# Side-chain choices for a minibinder against a bacterial cupin barrel

The exposed face of a β-sheet poses an awkward chemical problem. Most of its backbone is already hydrogen-bonded, so a binder must fit a mixture of greasy, hydroxyl-bearing and charged side chains without stranding polar groups away from water. Here that surface belongs to a bacterial Cupin 2 conserved barrel domain protein, and the binder is a 66-residue helical miniprotein.

Target sequence: MSTFLADLPLAGTLIGTDFAGWTPELRAEFETHSHDGHVGSRLLAETPRARVWEIRLAPGERWHAHRHVLDYFWTAVTPGTSRQHTFDGTTREVSYAAGETRYFHFGPGEFLLHDIENVGAGELIFTTVEHLDGDNAPLDLS

Starting binder: MTKEEAEEFMKALIDKYAEEIKAREPQEYEAAREELEIFREADLSPENQKRFIQAVTLQIQNFLKQ

Predicted starting complex, target first:
């Protein structure tokens, strides 16, 4: 039996359900990027076992929908607040302290598909480490 | 700073606080060790080296503040 998305311990405050407030453009983005493995906007490093990404967002800036299938952790480089839409039509706001790190595990067939928007007043920056040798094959980045 | 100097800086920082981090947050220690290994193995541009070092340094400093 496979389980996806809803079993991950998602952080933050639930502020919307049932696709409330989603625009047609956002829905289309989740379709277009449904298998987009670019979990960050800049690839900092890659080895046979791991990828390291950065997300760097000015206030109001978004990173588009992307799919996590690999075990990963992120570190918040800055404090701040994000708003995230998730594939199941929920919306959450998450606050961060600088240096905060969180870890995510994906068993076979599990995934998270979400975007991220900087809704704070300062720059919001994360570094993410993905593990390439887990239970799921990496998505093609081409 | 050269890549080799940055690598030694990261290692020294991790080693200096290793027992405290391990005892309190073993997962955080393993993450820091993994990041050092990635930094050693990867072909990093000078700009990406800076970004990676900044993130790891902040991660470790946050452990020490708690």
């Amino acid at each position: 039996m496979s389980t996806f998305l809803a079993d991950l311990p998602l952080a933050g405050t639930l502020i919307g359900t049932d696709f409330a407030g989603w625009t047609p453009e956002l829905r289309a983005e989740f379709e277009t990027h449904s298998h987009d493995g670019h979990v960050g906007s800049r690839l900092l490093a890659e080895t046979p076992r791991a990828r390291v990404w950065e997300i760097r967002l000015a206030p109001g800036e978004r990173w588009h929908a992307h799919r996590h299938v690999l075990d990963y952790f992120w570190t918040a480089v800055t404090p701040g607040t994000s708003r995230q839409h998730t594939f199941d039509g929920t919306t959450r706001e998450v606050s961060y302290a600088a240096g905060e790190t969180r870890y995510f595990h994906f068993g076979p067939g599990e995934f998270l598909l979400h975007d991220i928007e900087n809704v704070g007043a300062g720059e919001l920056i994360f570094t993410t480490v993905e593990h390439l040798d887990g239970d799921n094959a990496p998505l093609d980045l081409s | 700073m050269t890549k080799e100097e940055a690598e030694e800086f990261m290692k020294a920082l991790i080693d200096k606080y290793a027992e405290e981090i391990k005892a309190r947050e073993p997962q955080e220690y393993e993450a820091a060790r993994e990041e050092l290994e990635i930094f050693r193995e990867a072909d990093l541009s000078p700009e990406n080296q800076k970004r990676f070092i900044q993130a790891v340094t902040l991660q470790i400093q946050n452990f020490l503040k708690q």

All structures and effects described here are computed, not measured, with each outcome resting on how a modelled interface is rated. Every mutant is compared with its parent, the best design up to that point, and all changes are in the binder.

## The end of helix 2 and the adjoining loop

The first mutant combines E41Y, L44I and L58V, and its predicted affinity is much lower. Binder Glu41 forms a salt bridge with target Arg49, while binder Leu58 rests against target Val77; neither replacement finds a steady partner. In the binder's loop, Ile44 gives up target Ala45 and only grazes target Leu44. The whole binder shifts, and its Glu34 stops packing against target His131.

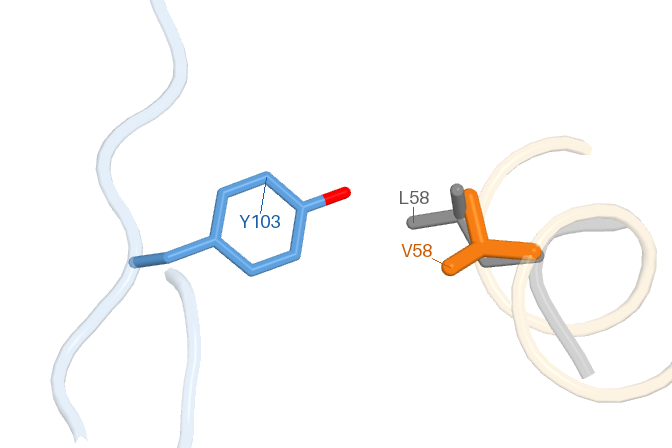
L58V near target Tyr103, with the old binder superposed on the new pose, the old side chain in gray, the new in orange and the target in blue. Throughout, dashed lines are the polar contacts of just the one model drawn; the text follows the consensus of the predictions, so the two can differ.

Pairing Q27M with E41N also lowers predicted affinity sharply. Binder Met27 still lies against target Tyr103, but the backbone hydrogen bond made by the glutamine is gone. Binder Asn41, shorter than glutamate and uncharged, trades the salt bridge for a glancing contact with target Thr47. Either polar loss could contribute.

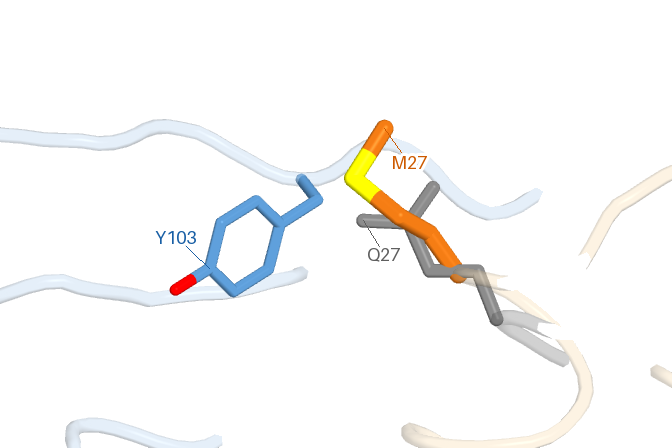
Q27M beside target Tyr103.

With I38M and L44H, predicted affinity is far lower, and the binder cannot be placed with confidence. In the parent, Ile38 covers target Ala50 and Val52, and binder Leu44 meets target Ala45. A longer, flexible methionine and a polar histidine may suit these small nonpolar partners poorly.

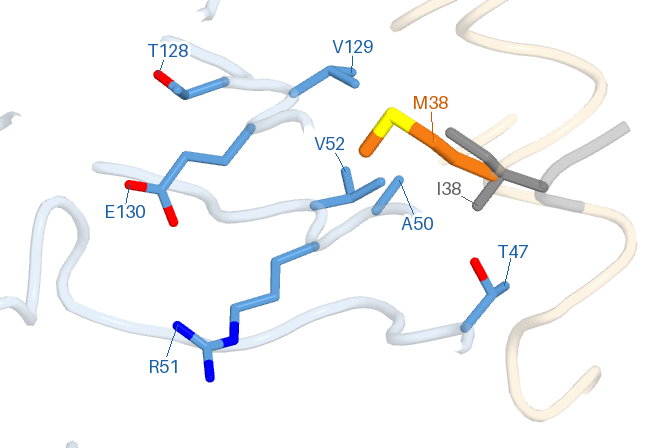
I38M overlaid on the parent's pose, near target Ala50, Val52 and Val129.

## Helix 3 against the strands

Predicted affinity drops steeply for A42S, F52M and Q59L, and no reliable pose emerges. The parent's Ala42 only skims target residues 45 to 47, whereas its Phe52 sits on target Val52 and its Gln59 on target Thr75. Leucine cannot offer the threonine hydroxyl a polar partner, which is one possible cost.

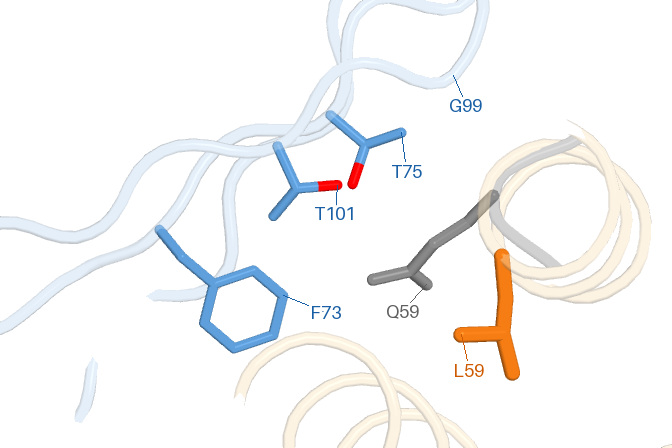
Q59L superposed on the parent's pose, with target Phe73, Thr75, Gly99 and Thr101.

The mutant carrying L44W, R51K and L58I has much lower predicted affinity, and its placement is uncertain. In the parent, binder Arg51 forms a salt bridge with target Glu54 despite the nearby positive charges of target Arg42 and Arg56. Lysine keeps the charge but may miss the geometry. Bulky tryptophan beside target Ala45, or β-branched isoleucine beside target Val77, could equally be responsible.

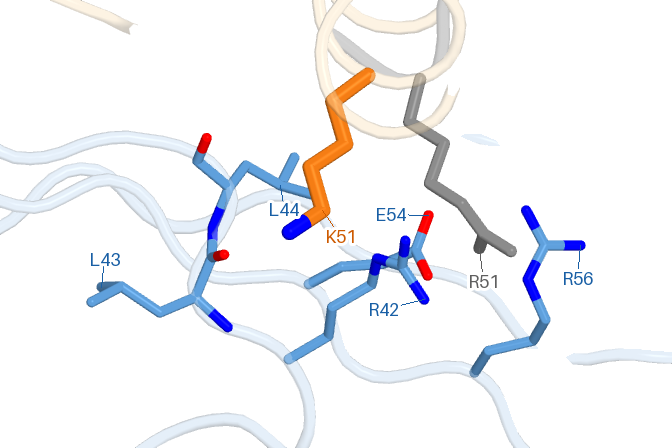
R51K laid onto the parent's pose, among target Arg42, Leu44, Glu54 and Arg56.

N48Q with Q59I leaves predicted affinity far below the parent's, again without a dependable pose. Binder Asn48 hydrogen-bonds to target Arg42 and to the backbone of target Leu43 and Leu44. Backbone partners have little freedom to move, so glutamine's extra methylene may put the amide out of register. Isoleucine meanwhile removes the amide next to target Thr75.

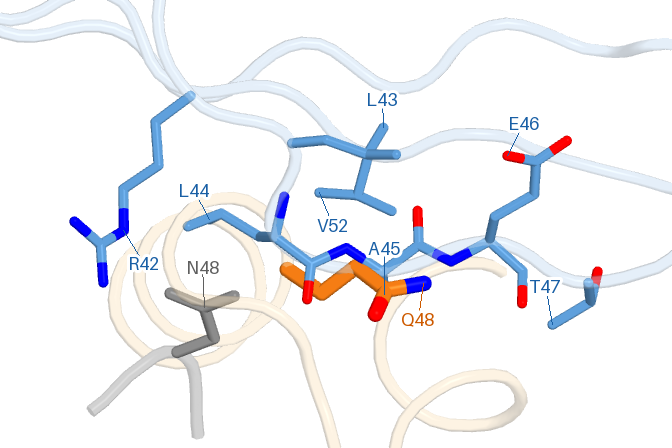
N48Q in the parent's pose, near target Arg42, Leu43 and Leu44.

## Around target Ala98 to Tyr103

E28R, F52H and L58M together give higher predicted affinity. Where binder Glu28 leans on target Tyr103, Arg28 hydrogen-bonds to it through its own backbone and also bonds to the backbone of target Gly99. Binder His52 keeps phenylalanine's contact with target Val52. Binder position 58 moves from target Val77 to Ala98, whose backbone gains a hydrogen bond from binder Asn62. The added bonds may help, though no change is isolated. This mutant becomes the parent.

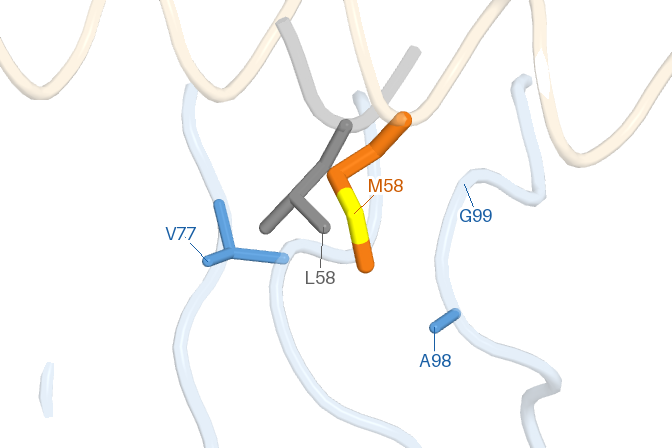
L58M with target Val77, Ala98 and Gly99.

On this parent, R28L and A31V yield lower predicted affinity. Binder Leu28 loses both of arginine's hydrogen bonds and just brushes target Thr101, and the bond from binder Asn62 also disappears. Binder Val31 keeps alanine's contact with target Phe73 and reaches Thr101 as well. Its added bulk may stop the helix from settling against the sheet.

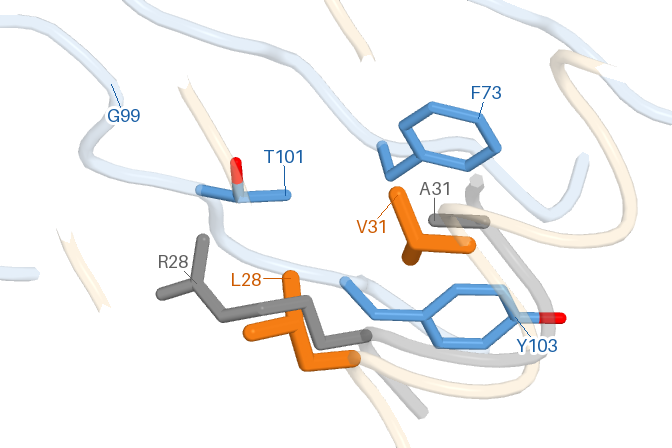
A31V and R28L facing target Phe73, Gly99, Thr101 and Tyr103.

## The middle of helix 2

For Q27I, E35R and E41L, predicted affinity is much lower and the docking is unresolved. The parent sets Gln27 against target Tyr103 and Glu35 against target Phe73, while its Glu41 now only grazes target Thr47 and Arg49. Removing two acids and adding an arginine may be unfavorable near that target arginine.

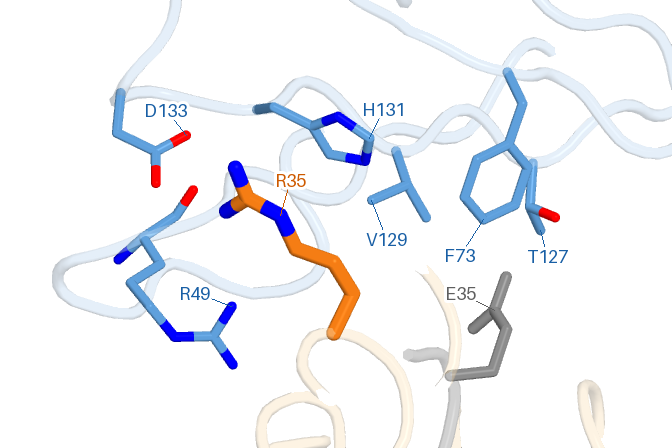
E35R overlaid on the parent's pose, with target Arg49, Phe73, Val129 and His131.

A large fall in predicted affinity follows R28I, E34L and Q59H. Binder Ile28 touches target Tyr103 without arginine's hydrogen bonds. Binder Leu34 lies among target Arg49, Ala50, Val129 and His131, but cannot bond to the histidine as glutamate does. Binder position 59 exchanges its hydrogen bond to target Thr75 for one to Tyr103. Farther off, binder Glu47 switches from target Arg42 to Arg56, and binder Asn48 loses its bond to the backbone of target Leu44. The new packing apparently fails to repay these disruptions.

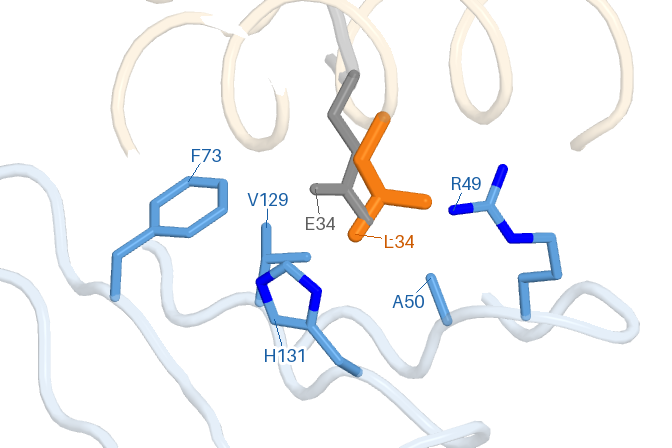
E34L among target Arg49, Ala50, Phe73, Val129 and His131.

Combining E37D, I38M and Q59M makes predicted affinity far lower, with no trustworthy pose. The parent's Glu37 hardly reaches target Arg49, so the other changes look likelier causes. Methionine replaces both the compact isoleucine on target Ala50, Val52 and Val129 and the amide bonded to target Thr75.

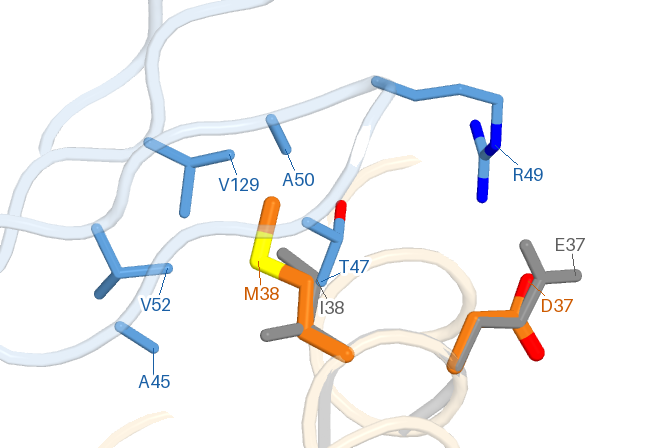
I38M and E37D superposed on the parent's pose, near target Arg49, Ala50, Val52 and Val129.

## The edge near target Arg42 and Leu44

Predicted affinity is much lower with E37K, E41L and E47F, and the binder has no clear placement. Phenylalanine cannot reproduce the salt bridge from binder Glu47 to target Arg42. The other changes take acids away from the vicinity of target Arg49 and add a lysine, suggesting a poorer charge match.

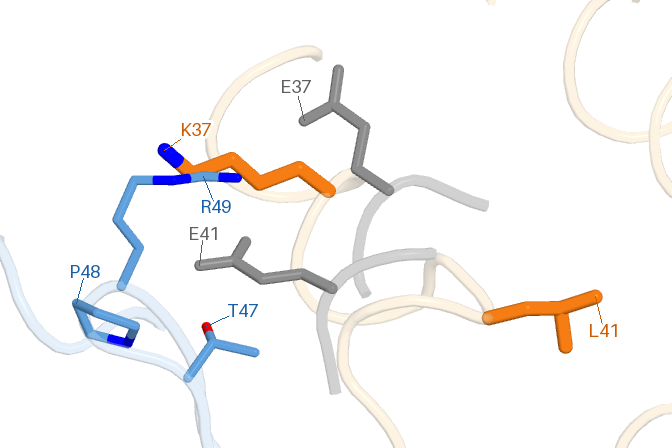
E41L and E37K laid onto the parent's pose, beside target Thr47, Pro48 and Arg49.

E34V, N48L and M58T lower predicted affinity greatly. Binder Val34 still touches target His131, and binder Leu48 still touches target Leu44, but the hydrogen bonds at both positions vanish. Binder Thr58 leaves target Ala98 and scarcely meets Gly99. The pose shifts, breaking the links from binder Arg28 to target Gly99 and from binder Glu47 to target Arg42. The lost polar groups may help set the binder's register.

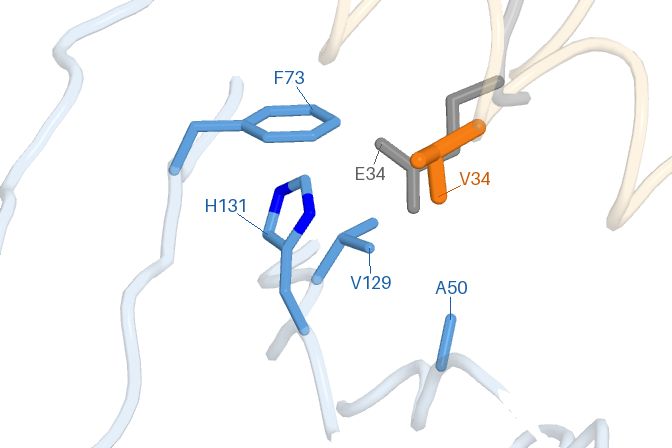
E34V with target Ala50, Phe73, Val129 and His131.

The mutant with E37Y, N48Y and M58S falls far below the parent in predicted affinity and lacks a convincing pose. Position 37 is peripheral in the parent, but a tyrosine at 48 is unlikely to mimic asparagine's close bond to the target backbone. Serine also offers much less surface than methionine to target Ala98.

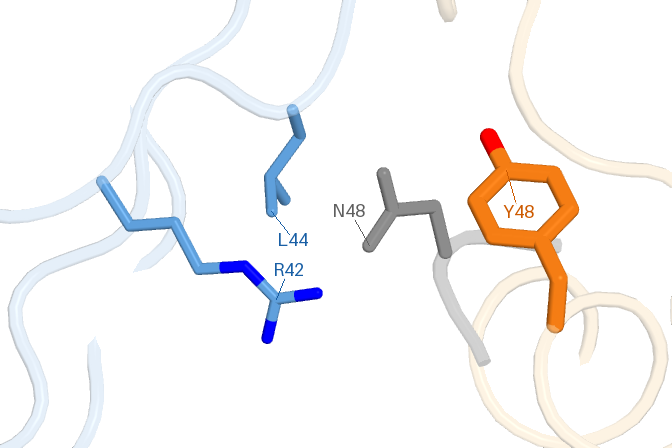
N48Y overlaid on the parent's pose, beside target Arg42 and Leu44.

With I38Y, L44V and R51V, predicted affinity is again much lower and the placement is unreliable. Tyrosine may be too large for the patch under binder Ile38, and valine cannot replace arginine's salt bridge to target Glu54. Binder Leu44 makes only faint contact in this parent, so shortening it may matter less.

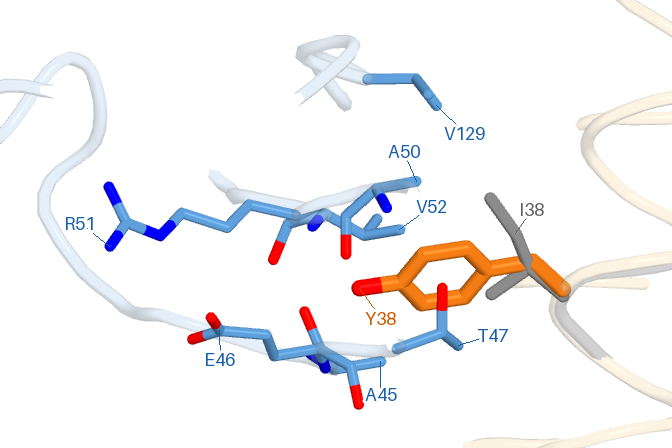
I38Y in the parent's pose, near target Thr47, Ala50, Val52 and Val129.

## The surface around target Thr75 and Val77

R28L paired with M58L raises predicted affinity, and both changes are carried forward. Binder Leu28 gives up the bond to target Gly99, but lies against Thr101 and keeps the backbone hydrogen bond to Tyr103. Binder Leu58, the starting residue, returns from target Ala98 to Val77, while binder Asn62 loses its bond to Ala98. Better nonpolar fit plausibly outweighs the lost bonds. Since R28L accompanies a decline when Val31 and Met58 are present, its companions evidently matter.

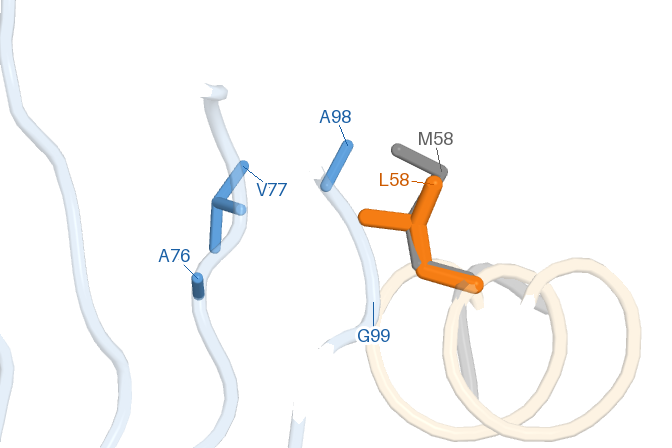
M58L with target Ala76, Val77, Ala98 and Gly99.

Against this parent, I38H, H52Y and L58S give far lower predicted affinity and no settled pose. Polar side chains replace the binder's Ile38, on target Ala50, Val52 and Val129, and its Leu58, on target Val77, probably weakening both hydrophobic contacts. The effect of the larger ring beside target Val52 cannot be separated.

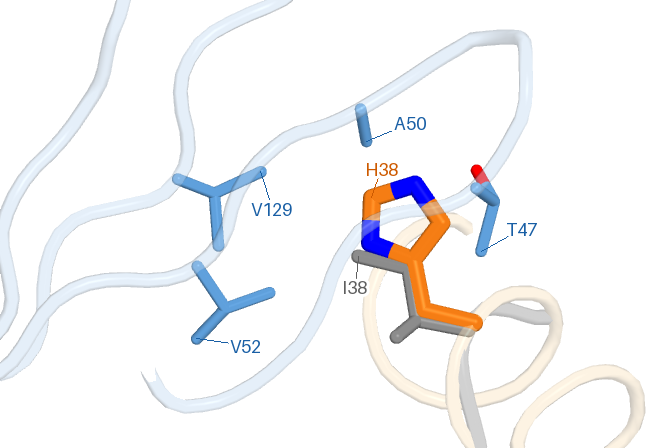
I38H superposed on the parent's pose, with target Thr47, Ala50, Val52 and Val129.

Predicted affinity declines sharply with Q27I, A31I and Q59I. Binder Ile27 nearly loses target Tyr103, and binder Ile59 touches target Thr75 without glutamine's hydrogen bond. Binder Ile31 extends from target Phe73 to Thr101, while binder Leu28 loses both Thr101 and its bond to Tyr103. As with valine, crowding at position 31 is a reasonable inference. New polar links from binder Glu34 to target Arg49 and His131 do not compensate.

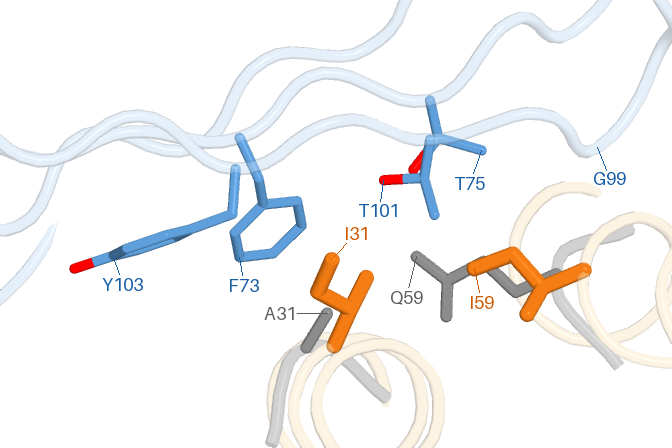
A31I and Q59I facing target Phe73, Thr75, Thr101 and Tyr103.

Q27R, I53V and A55V bring higher predicted affinity, and all are kept. Binder Ala55 barely reaches target Thr75 and Thr127, whereas Val55 rests on Thr75, perhaps filling spare room. Binder Arg27 lies against target Tyr103 as glutamine does, and position 53 has no steady contact before or after. The gain comes despite lost contacts from binder Glu25, Glu35 and His52 to target Tyr103, Phe73 and Val52, respectively. No single change can take the credit.

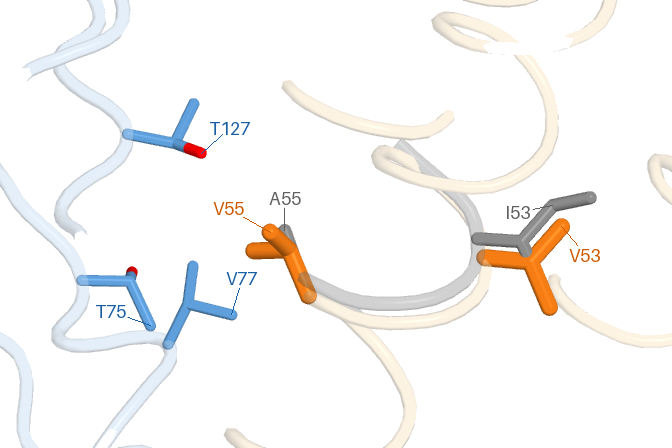
A55V and I53V with target Thr75, Val77 and Thr127.

## The interface as a whole

This last mutant is the best of the series, with predicted affinity far higher than the start's and a confidently modelled interface. It differs from the start by Q27R, E28L, F52H, I53V and A55V.

Final binder: MTKEEAEEFMKALIDKYAEEIKAREPRLYEAAREELEIFREADLSPENQKRHVQVVTLQIQNFLKQ

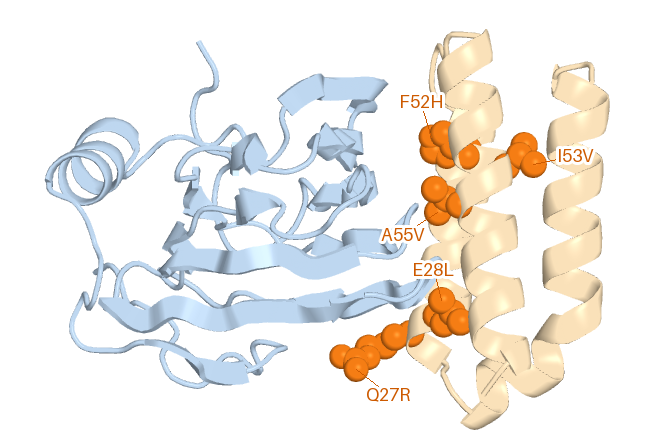
The final complex, with the target in pale blue, the binder in pale orange and side chains that differ from the start as orange spheres.

On binder helix 2, the predictions favor a long polar side chain at 27 against target Tyr103, leucine at 28 against target Thr101, and a small alanine at 31 over target Phe73, which binder Glu34 also touches. Isoleucine at 38 suits the nonpolar patch of target Ala50, Val52 and Val129.

On helix 3, they favor precise polar partners: binder Asn48 for the backbone of target Leu44, binder Arg51 for target Glu54, and binder Gln59 for target Thr75. Among these, the binder's aliphatic Val55 and Leu58 cover target Thr75 and Val77, and its Asn62 meets target Gly99.

The predictions argue against β-branched bulk at 31, methionine or rings at 38, small polar residues at 58, replacing the residues at 48 and 59, and stripping acids from near the target's arginines. Because every mutant combines changes, each of these preferences remains an inference.